Client: The target is a Nudix hydrolase domain-containing protein from Cytophagales.

Target sequence: MPSSNASVSDPLLQAYAGIARVRVCGLLVQDGTLLLTAHRGLLPRQLSFWSPPGGGWQFGETLQQCLAREFEEETGLAVTVGRFLHLHEFKGPGLQALELFFEVQPTQAGSTPRLGHDPEHGPEAQLLTELAFLTPRQLGQLLPTQVHPVLRDIISTDDVFIPQVRFQ

Starting nanobody, numbered sequentially along its chain: QVQLVQSGGGLVQAGGSLRLSCAASVRNIRINSMGWYRQAPGKQRELVADIVSETIPDYADSGKGRFTISRDNAKNTVYLQMNRLKPEDTAVYYCHARLIGGSREEAWGQGTQVTVSS

Structure prediction before any mutation:
């Protein structure tokens, strides 16, 4: 398997340069907190970036299949995919994606999440570094550049259930 | 199955500093957050500070700007540095941890007295 496929910082950005993507992400809310992943920053000493678990839509799968697969890869949880919530257009240097956000819930109550990893990449190549439940207050302590736009300025986890469409 | 062992505390004059320490013994259970609560006589237990990861602290207003929480995930240990202490900070301080597992259960330390004299 290609060693660069799982890296978000350098090799993945290079592999997808000039290619628009569809990404699917899951919003799992429990007890006023969100289950989020952190990815290591691209620059030395750059702070981590926190976002809902998710990933790229692949040919041959539905959006719901994609989300269940990606969510389990990153968090170890089997989830059921619920209602569609947000559509986000992302456009940055060398990276374009249409991002779709769905509500998710663990298929089995009481399941324990765990930080995923790609066994084909050593620890120094892994960009997924943390998995935790965060409150909106905790998210508010982060710099705007450390938090996915879908989570910025929320006051309550209820805010993520108000459907929104964001085009650039 | 999580035991929290606290150290630090004691008597200090107003304006002084103390550092509290709390180590968690963990058996295959990951800790989502660790932090500190306090309880003064006749009052309810209240949050002082909480930290997720090593990098996302959250402070109650009473200690903001004077208290610093830090966490060493490799040692499952949380620290609270308390500076410019006031008599109003006098309380029993309890270490707290919330687990990431499916039960989402909490663990509490034994408590340590902090007394700030005027």
């Amino acid at each position: 398997m290609p060693s660069s496929n799982a890296s978000v910082s350098d090799p993945l950005l290079q592999a997808y340069a000039g290619i628009a993507r569809v990404r699917v992400c899951g919003l799992l809310v429990q007890d006023g907190t969100l289950l989020l992943t952190a990815h290591r920053g691209l620059l030395p000493r750059q702070l981590s970036f926190w976002s809902p678990p998710g990933g790229g839509w692949q040919f041959g799968e539905t959006l719901q299949q994609c989300l269940a697969r990606e969510f389990e890869e990153e968090t170890g949880l089997a989830v059921t995919v619920g209602r569609f919530l947000h559509l986000h257009e992302f456009k940055g240097p060398g990276l374009q994606a249409l991002e779709l956000f769905f509500e998710v819930q663990p298929t089995q109550a009481g399941s324990t999440p765990r930080l995923g990893h790609d066994p084909e990449h050593g620890p120094e190549a892994q960009l997924l570094t943390e998995l935790a439940f965060l409150t909106p207050r905790q998210l508010g302590q982060l710099l705007p550049t450390q938090v996915h736009p879908v989570l910025r300025d929320i006051i309550s986890t209820d805010d993520v259930f108000i459907p929104q469409v964001r085009f650039q | 199955q999580v035991q929290l062992v606290q150290s630090g505390g004691g008597l200090v004059q107003a304006g002084g500093s103390l550092r509290l320490s709390c180590a968690a013994s963990v058996r295959n259970i990951r800790i989502n957050s660790m932090g500190w609560y306090r309880q003064a006589p006749g009052k309810q237990r209240e949050l002082v500070a909480d930290i997720v990861s090593e990098t996302i602290p959250d402070y109650a207003d009473s200690g903001k700007g004077r208290f610093t929480i830090s966490r060493d995930n490799a040692k499952n240990t949380v620290y609270l540095q308390m500076n410019r202490l006031k008599p109003e900070d006098t309380a029993v301080y309890y270490c707290h941890a919330r687990l990431i597992g499916g039960s989402r259960e909490e663990a509490w330390g034994q408590g340590t007295q902090v007394t700030v004299s005027s």

Consultant: All structures and binding effects discussed here are computed predictions rather than experimental measurements.

Client: What does Ile100→Trp do in the nanobody's CDR3?

Consultant: It is predicted to be harmless, with no clear gain. Ile100 rests against the target's Pro113 and Phe133, and tryptophan keeps both while reaching Leu131. This nonpolar patch seems to accept a large ring without rewarding it. The starting design remains the template, the running best on which each trial builds.

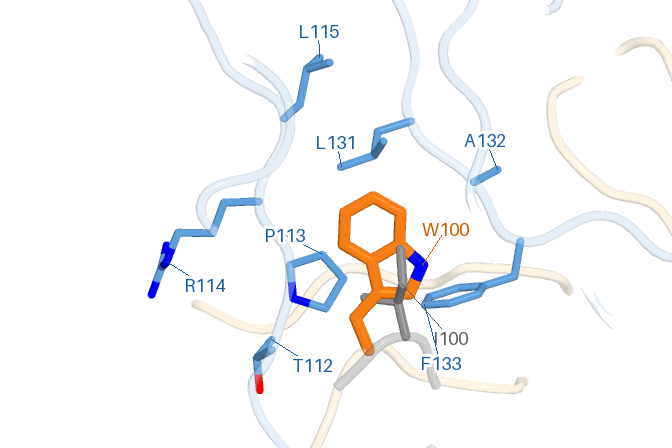
Ile100→Trp near the target's Pro113, Leu131 and Phe133, with the old side chain gray, the new one orange and target residues blue. Only one of the repeated predictions is pictured each time, with dashes for its possible hydrogen bonds; a bond that most other predictions lack is treated as absent in the text.

Client: How does Val52→Leu fare in CDR2?

Consultant: The mutant is predicted to bind far worse. Val52 sits against Leu134 on a target strand, whereas leucine yields no reliable model of the complex. Both are hydrophobic, so leucine's extra length or different branching may be the trouble. Valine stays.

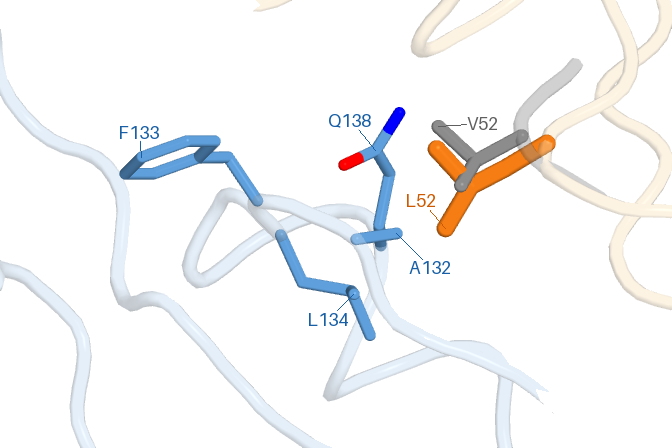
Val52→Leu beside the target's Phe133, Leu134 and Gln138.

Client: And Pro57→Leu, in the same loop?

Consultant: That is expected to reduce affinity sharply. Pro57 only grazes the target's Gln141, yet without it the nanobody finds no dependable placement. So faint a contact cannot explain the loss, but proline restricts the backbone and may hold CDR2 in shape. It is retained.

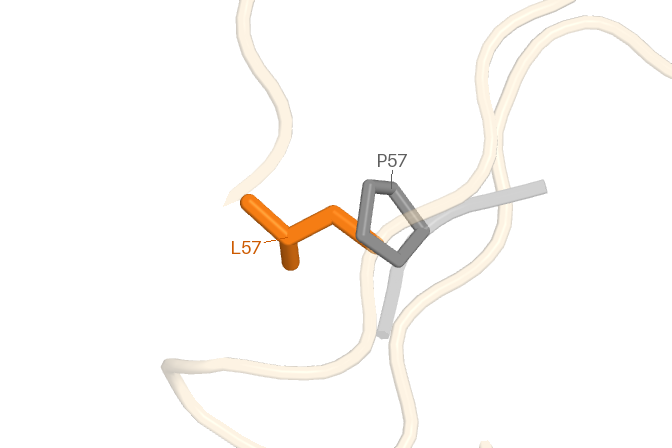
Pro57→Leu, with no target residue near enough to draw.

Client: What about its neighbor, Ile56→His?

Consultant: Binding becomes much less likely, by the model. Ile56 nestles among the target's Trp50, Leu134, Gln138 and Leu142, and histidine leaves the docking uncertain. A flat, polar ring probably suits this largely hydrophobic cluster poorly. The template is unchanged.

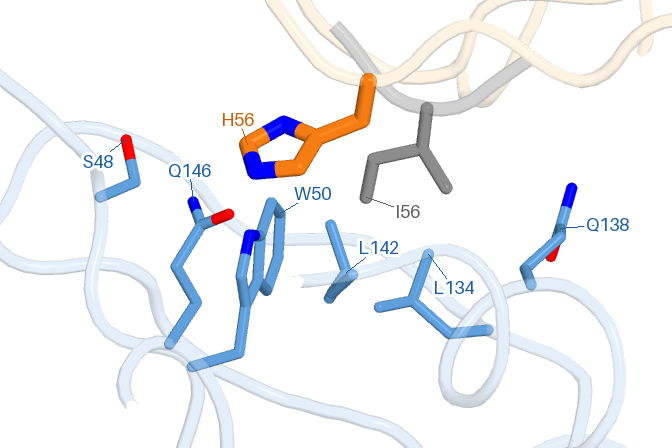
Ile56→His among the target's Trp50, Leu134, Gln138 and Leu142.

Client: What happens with Arg104→Val in CDR3?

Consultant: Predicted binding is about the same. Arg104 forms a salt bridge with Asp31 in a target loop, while valine makes no lasting contact. The charge pair apparently adds little, perhaps because water competes for both partners. With nothing gained, arginine stays.

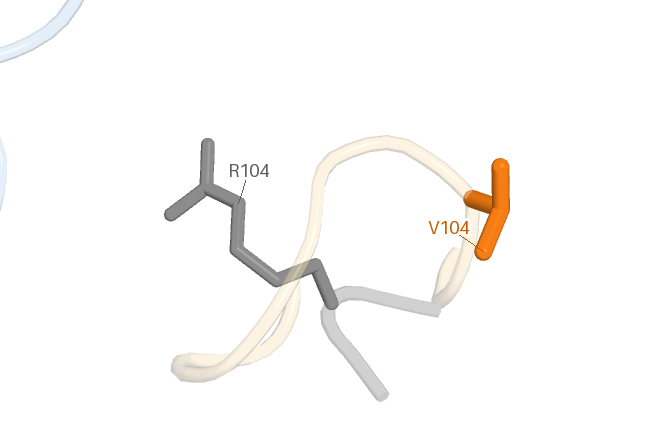
Arg104→Val, with the old binder overlaid on the new pose and no target residue close enough to show.

Client: And Gly102→Leu, also in CDR3?

Consultant: This mutation is predicted to be helpful. Glycine merely brushes the target's Gly110 and Ser111. Leucine lies against the target's Pro106 and Ser111, and its backbone hydrogen-bonds to Gln30 there. The added side chain plausibly covers unused surface and steadies the loop. Leu102 joins the template.

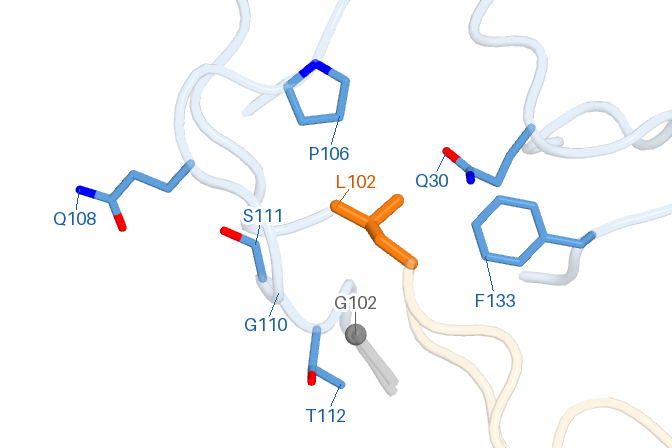
Gly102→Leu near the target's Gln30, Pro106 and Ser111.

Client: On that template, what does Ile100→Asn do?

Consultant: It is expected to leave affinity roughly unchanged. Isoleucine here touches the target's Pro113, Leu131 and Phe133. Asparagine trades that packing for a hydrogen bond to the backbone of Pro113, which may compensate. Ile100 is kept.

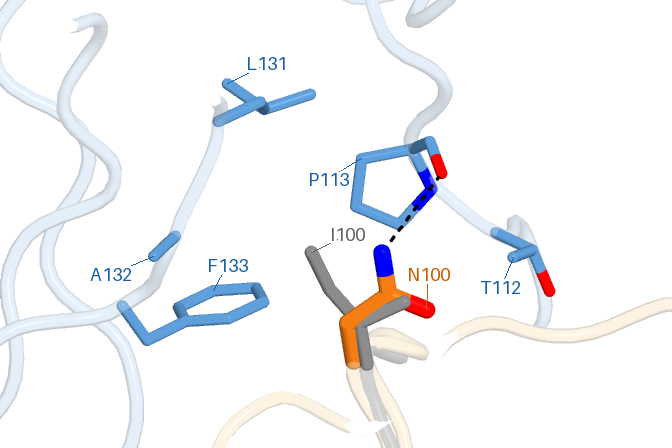
Ile100→Asn beside the target's Pro113, Leu131 and Phe133.

Client: How does Pro57→His turn out?

Consultant: The nanobody is predicted to bind worse. Histidine skims the target's Gln141 just as proline does, but the hydrogen bond from the binder's Ser53 to the target's Glu130 disappears. A loss several residues away fits the idea that proline organizes CDR2, so it remains.

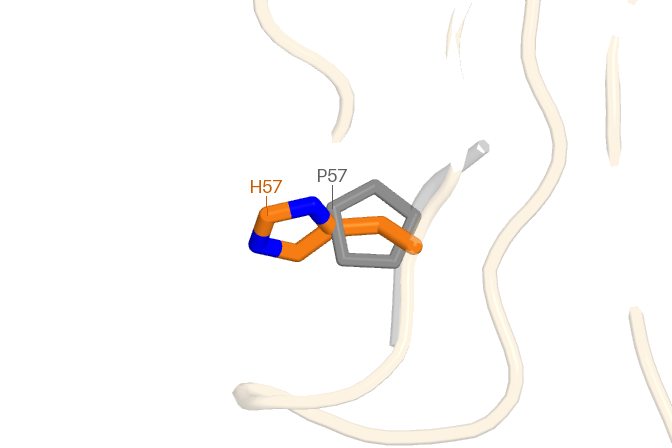
Pro57→His, with no target residue within drawing range.

Client: What about Arg104→Tyr?

Consultant: The swap is predicted to be harmless, though no improvement. The salt bridge to the target's Asp31 gives way to a glancing touch. As with valine, that bridge looks dispensable, and the template keeps arginine.

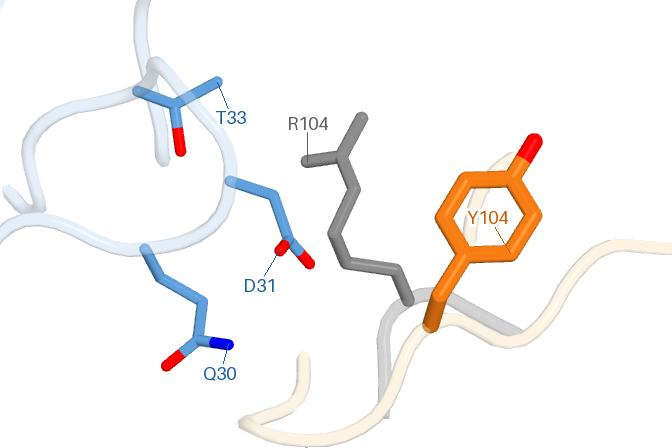
Arg104→Tyr near the target's Gln30, Asp31 and Thr33.

Client: And Leu102→Tyr?

Consultant: It makes binding less likely, by the model. Tyrosine keeps the backbone hydrogen bond to the target's Gln30 and the contact with Pro106. It also presses on the target's Leu28, Gln30 and Gly110, and replaces packing on Ser111 with a hydrogen bond between backbones. These richer contacts do not explain the decline, though the rigid, polar-tipped ring may fit less comfortably. Leucine stays.

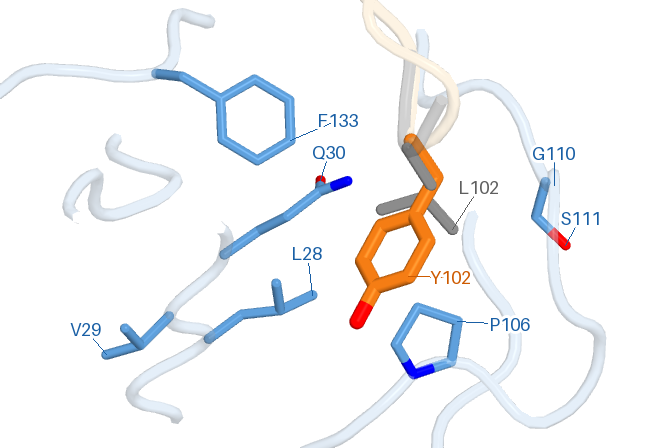
Leu102→Tyr among the target's Leu28, Gln30, Pro106, Gly110 and Ser111.

Client: What does Gly101→Thr do next door?

Consultant: It is expected to enhance affinity. Glycine lightly touches the target's Ser111, Pro113 and Phe133, and threonine only the latter two, so contacts offer no explanation. Replacing flexible glycine with a beta-branched residue may help CDR3 hold its bound shape. Thr101 is carried forward alongside Leu102.

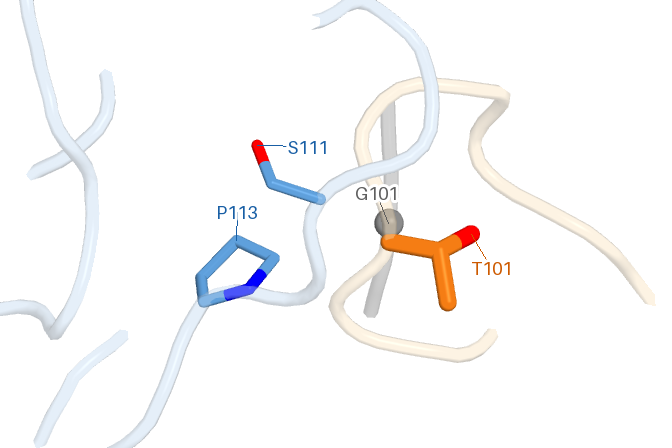
Gly101→Thr near the target's Ser111 and Pro113.

Client: Back in CDR2, how does Val52→Ser fare?

Consultant: It is predicted to be very harmful. Valine's contact with the target's Leu134 gives way to a complex that cannot be modelled with confidence. Since both larger leucine and smaller, polar serine fare badly, the site probably needs a hydrophobic group of closely matched size. Val52 remains.

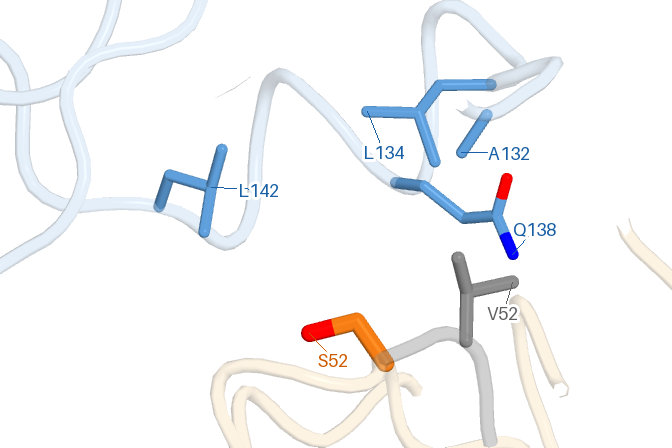
Val52→Ser beside the target's Leu134, Gln138 and Leu142.

Client: And Ile56→Met?

Consultant: The mutant is about as likely to bind, by the model. Methionine preserves the packing against the target's Trp50, Leu134, Gln138 and Leu142, although the binder's Asp58 stops packing against the target's Arg137. A flexible, nonpolar chain seems an adequate substitute, but the template keeps isoleucine.

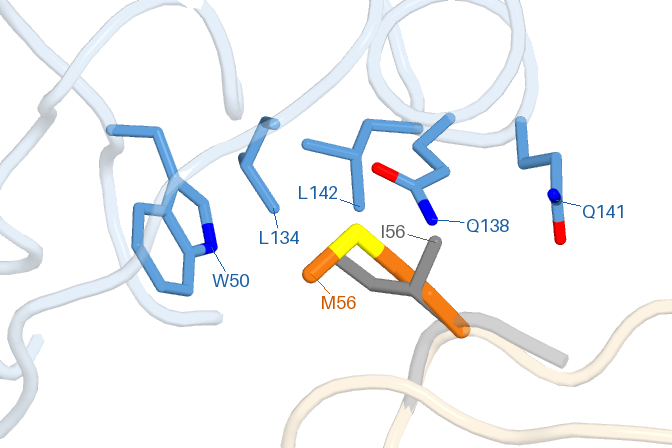
Ile56→Met among the target's Trp50, Leu134, Gln138 and Leu142.

Client: What about Ile56→Lys?

Consultant: Affinity is expected to fall steeply. Lysine loses isoleucine's whole cluster of partners and only grazes the target's Gln141. Elsewhere, the binder's Val52 meets the target's Gln138, its Ser53 meets Trp50, and its Glu54 hydrogen-bonds to Ser48, but these do not make up the loss. Since similarly flexible methionine is tolerated, burying a charge is the likely obstacle. Lysine is dropped.

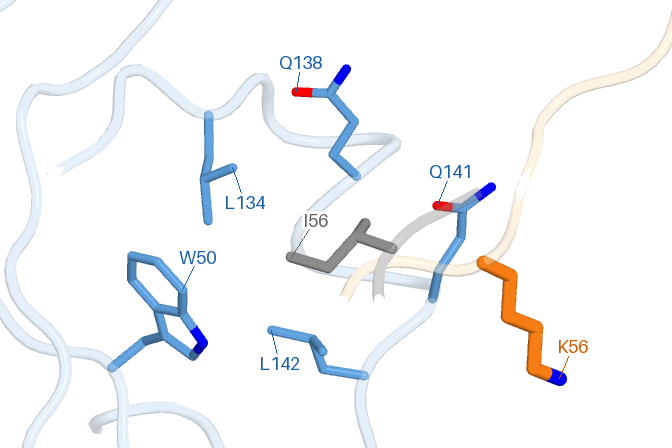
Ile56→Lys near the target's Trp50, Leu134, Gln141 and Leu142.

Client: How does Ile100→Leu do in CDR3?

Consultant: This version is predicted to bind better. Isoleucine in this template touches the target's Pro113 and Phe133, and leucine adds Leu131. That contact alone cannot be the reason, because tryptophan also makes it without benefit, as does isoleucine in an earlier template. Leucine's shape may simply sit more easily here. Leu100 enters the template.

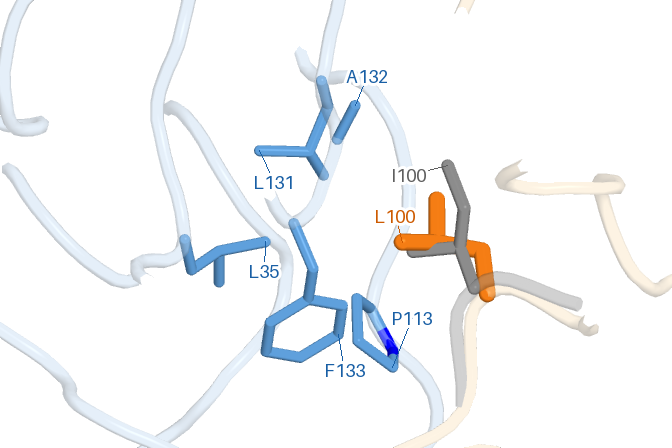
Ile100→Leu against the target's Pro113, Leu131 and Phe133.

Client: And Tyr59→His in CDR2?

Consultant: It is predicted to be harmless, without being helpful. Tyr59 has a backbone hydrogen bond to the target's Arg137 in the starting design, but hardly reaches it in this template, and histidine makes no consistent contact. There seems little to lose, and tyrosine stays.

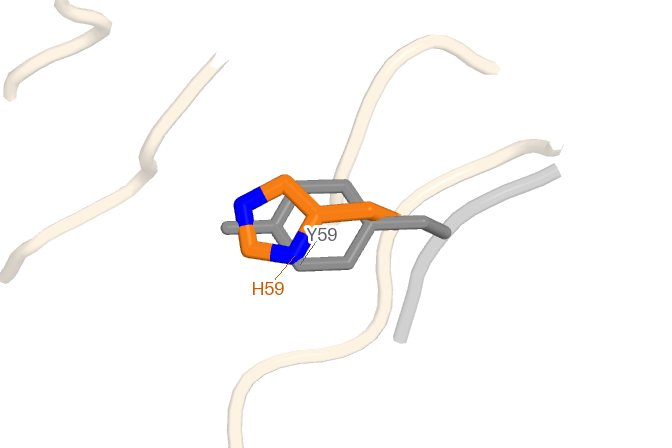
Tyr59→His, with no target residue close enough to appear.

Client: What does Ile56→Tyr do?

Consultant: It is predicted to be strongly harmful. Isoleucine now contacts the target's Trp50, Leu134, Gln138, Gln141 and Leu142. Tyrosine gains a hydrogen bond to Trp50 but packs only against that residue and Leu142. Like histidine, its ring seems unable to fill the space as an aliphatic chain does. Ile56 is retained.

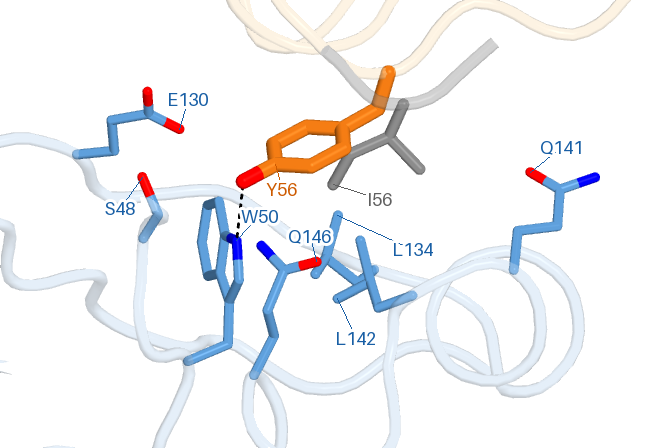
Ile56→Tyr near the target's Trp50, Leu134, Gln141 and Leu142.

Client: Which design comes out best overall?

Consultant: The one carrying Ile100→Leu, Gly101→Thr and Gly102→Leu. It is predicted to bind far better than the starting nanobody, with a confidently modelled interface.

Its sequence is: QVQLVQSGGGLVQAGGSLRLSCAASVRNIRINSMGWYRQAPGKQRELVADIVSETIPDYADSGKGRFTISRDNAKNTVYLQMNRLKPEDTAVYYCHARLLTLSREEAWGQGTQVTVSS

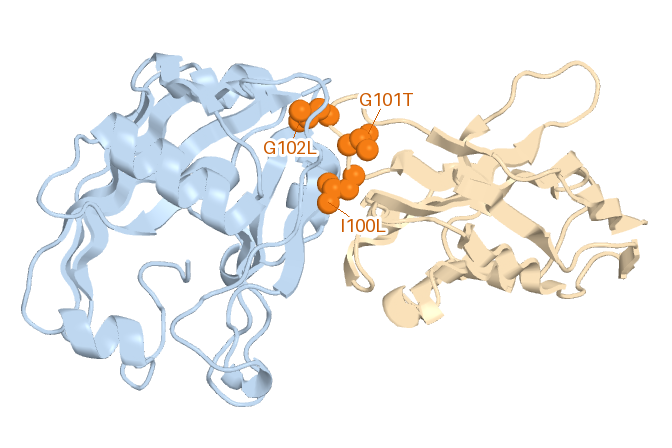
The whole final complex, with the target pale blue, the binder pale orange and the side chains that differ from the start as orange spheres.

Client: What does this target want from a binder?

Consultant: The predictions favor well-fitted aliphatic side chains in two areas. In CDR2, they favor compact Val52 against the target's Leu134, and isoleucine or methionine at 56 in the cluster around the target's Trp50, Leu134 and Leu142. Pro57 is preferred too, probably for loop shape.

In CDR3, they favor Leu100 on the target's Pro113, Leu131 and Phe133, and threonine over glycine at 101. Leu102 ends up against the target's Leu77, Pro106, Ala109 and Pro113, with its backbone bonded to Gln30.

Around these, the binder's Asn32 hydrogen-bonds to the backbone of the target's Phe133, its Ser53 bonds to Glu130, its Asp58 forms a salt bridge with Arg137, and its Arg30 lies on Leu115, though no trial mutates those residues. Binder positions 59 and 104 tolerate the replacements tried.

The predictions argue against a larger or polar residue at 52, a ring or positive charge at 56, replacing Pro57, and tyrosine at 102. Extra contacts are not enough when the side chain's shape or chemistry suits the site poorly.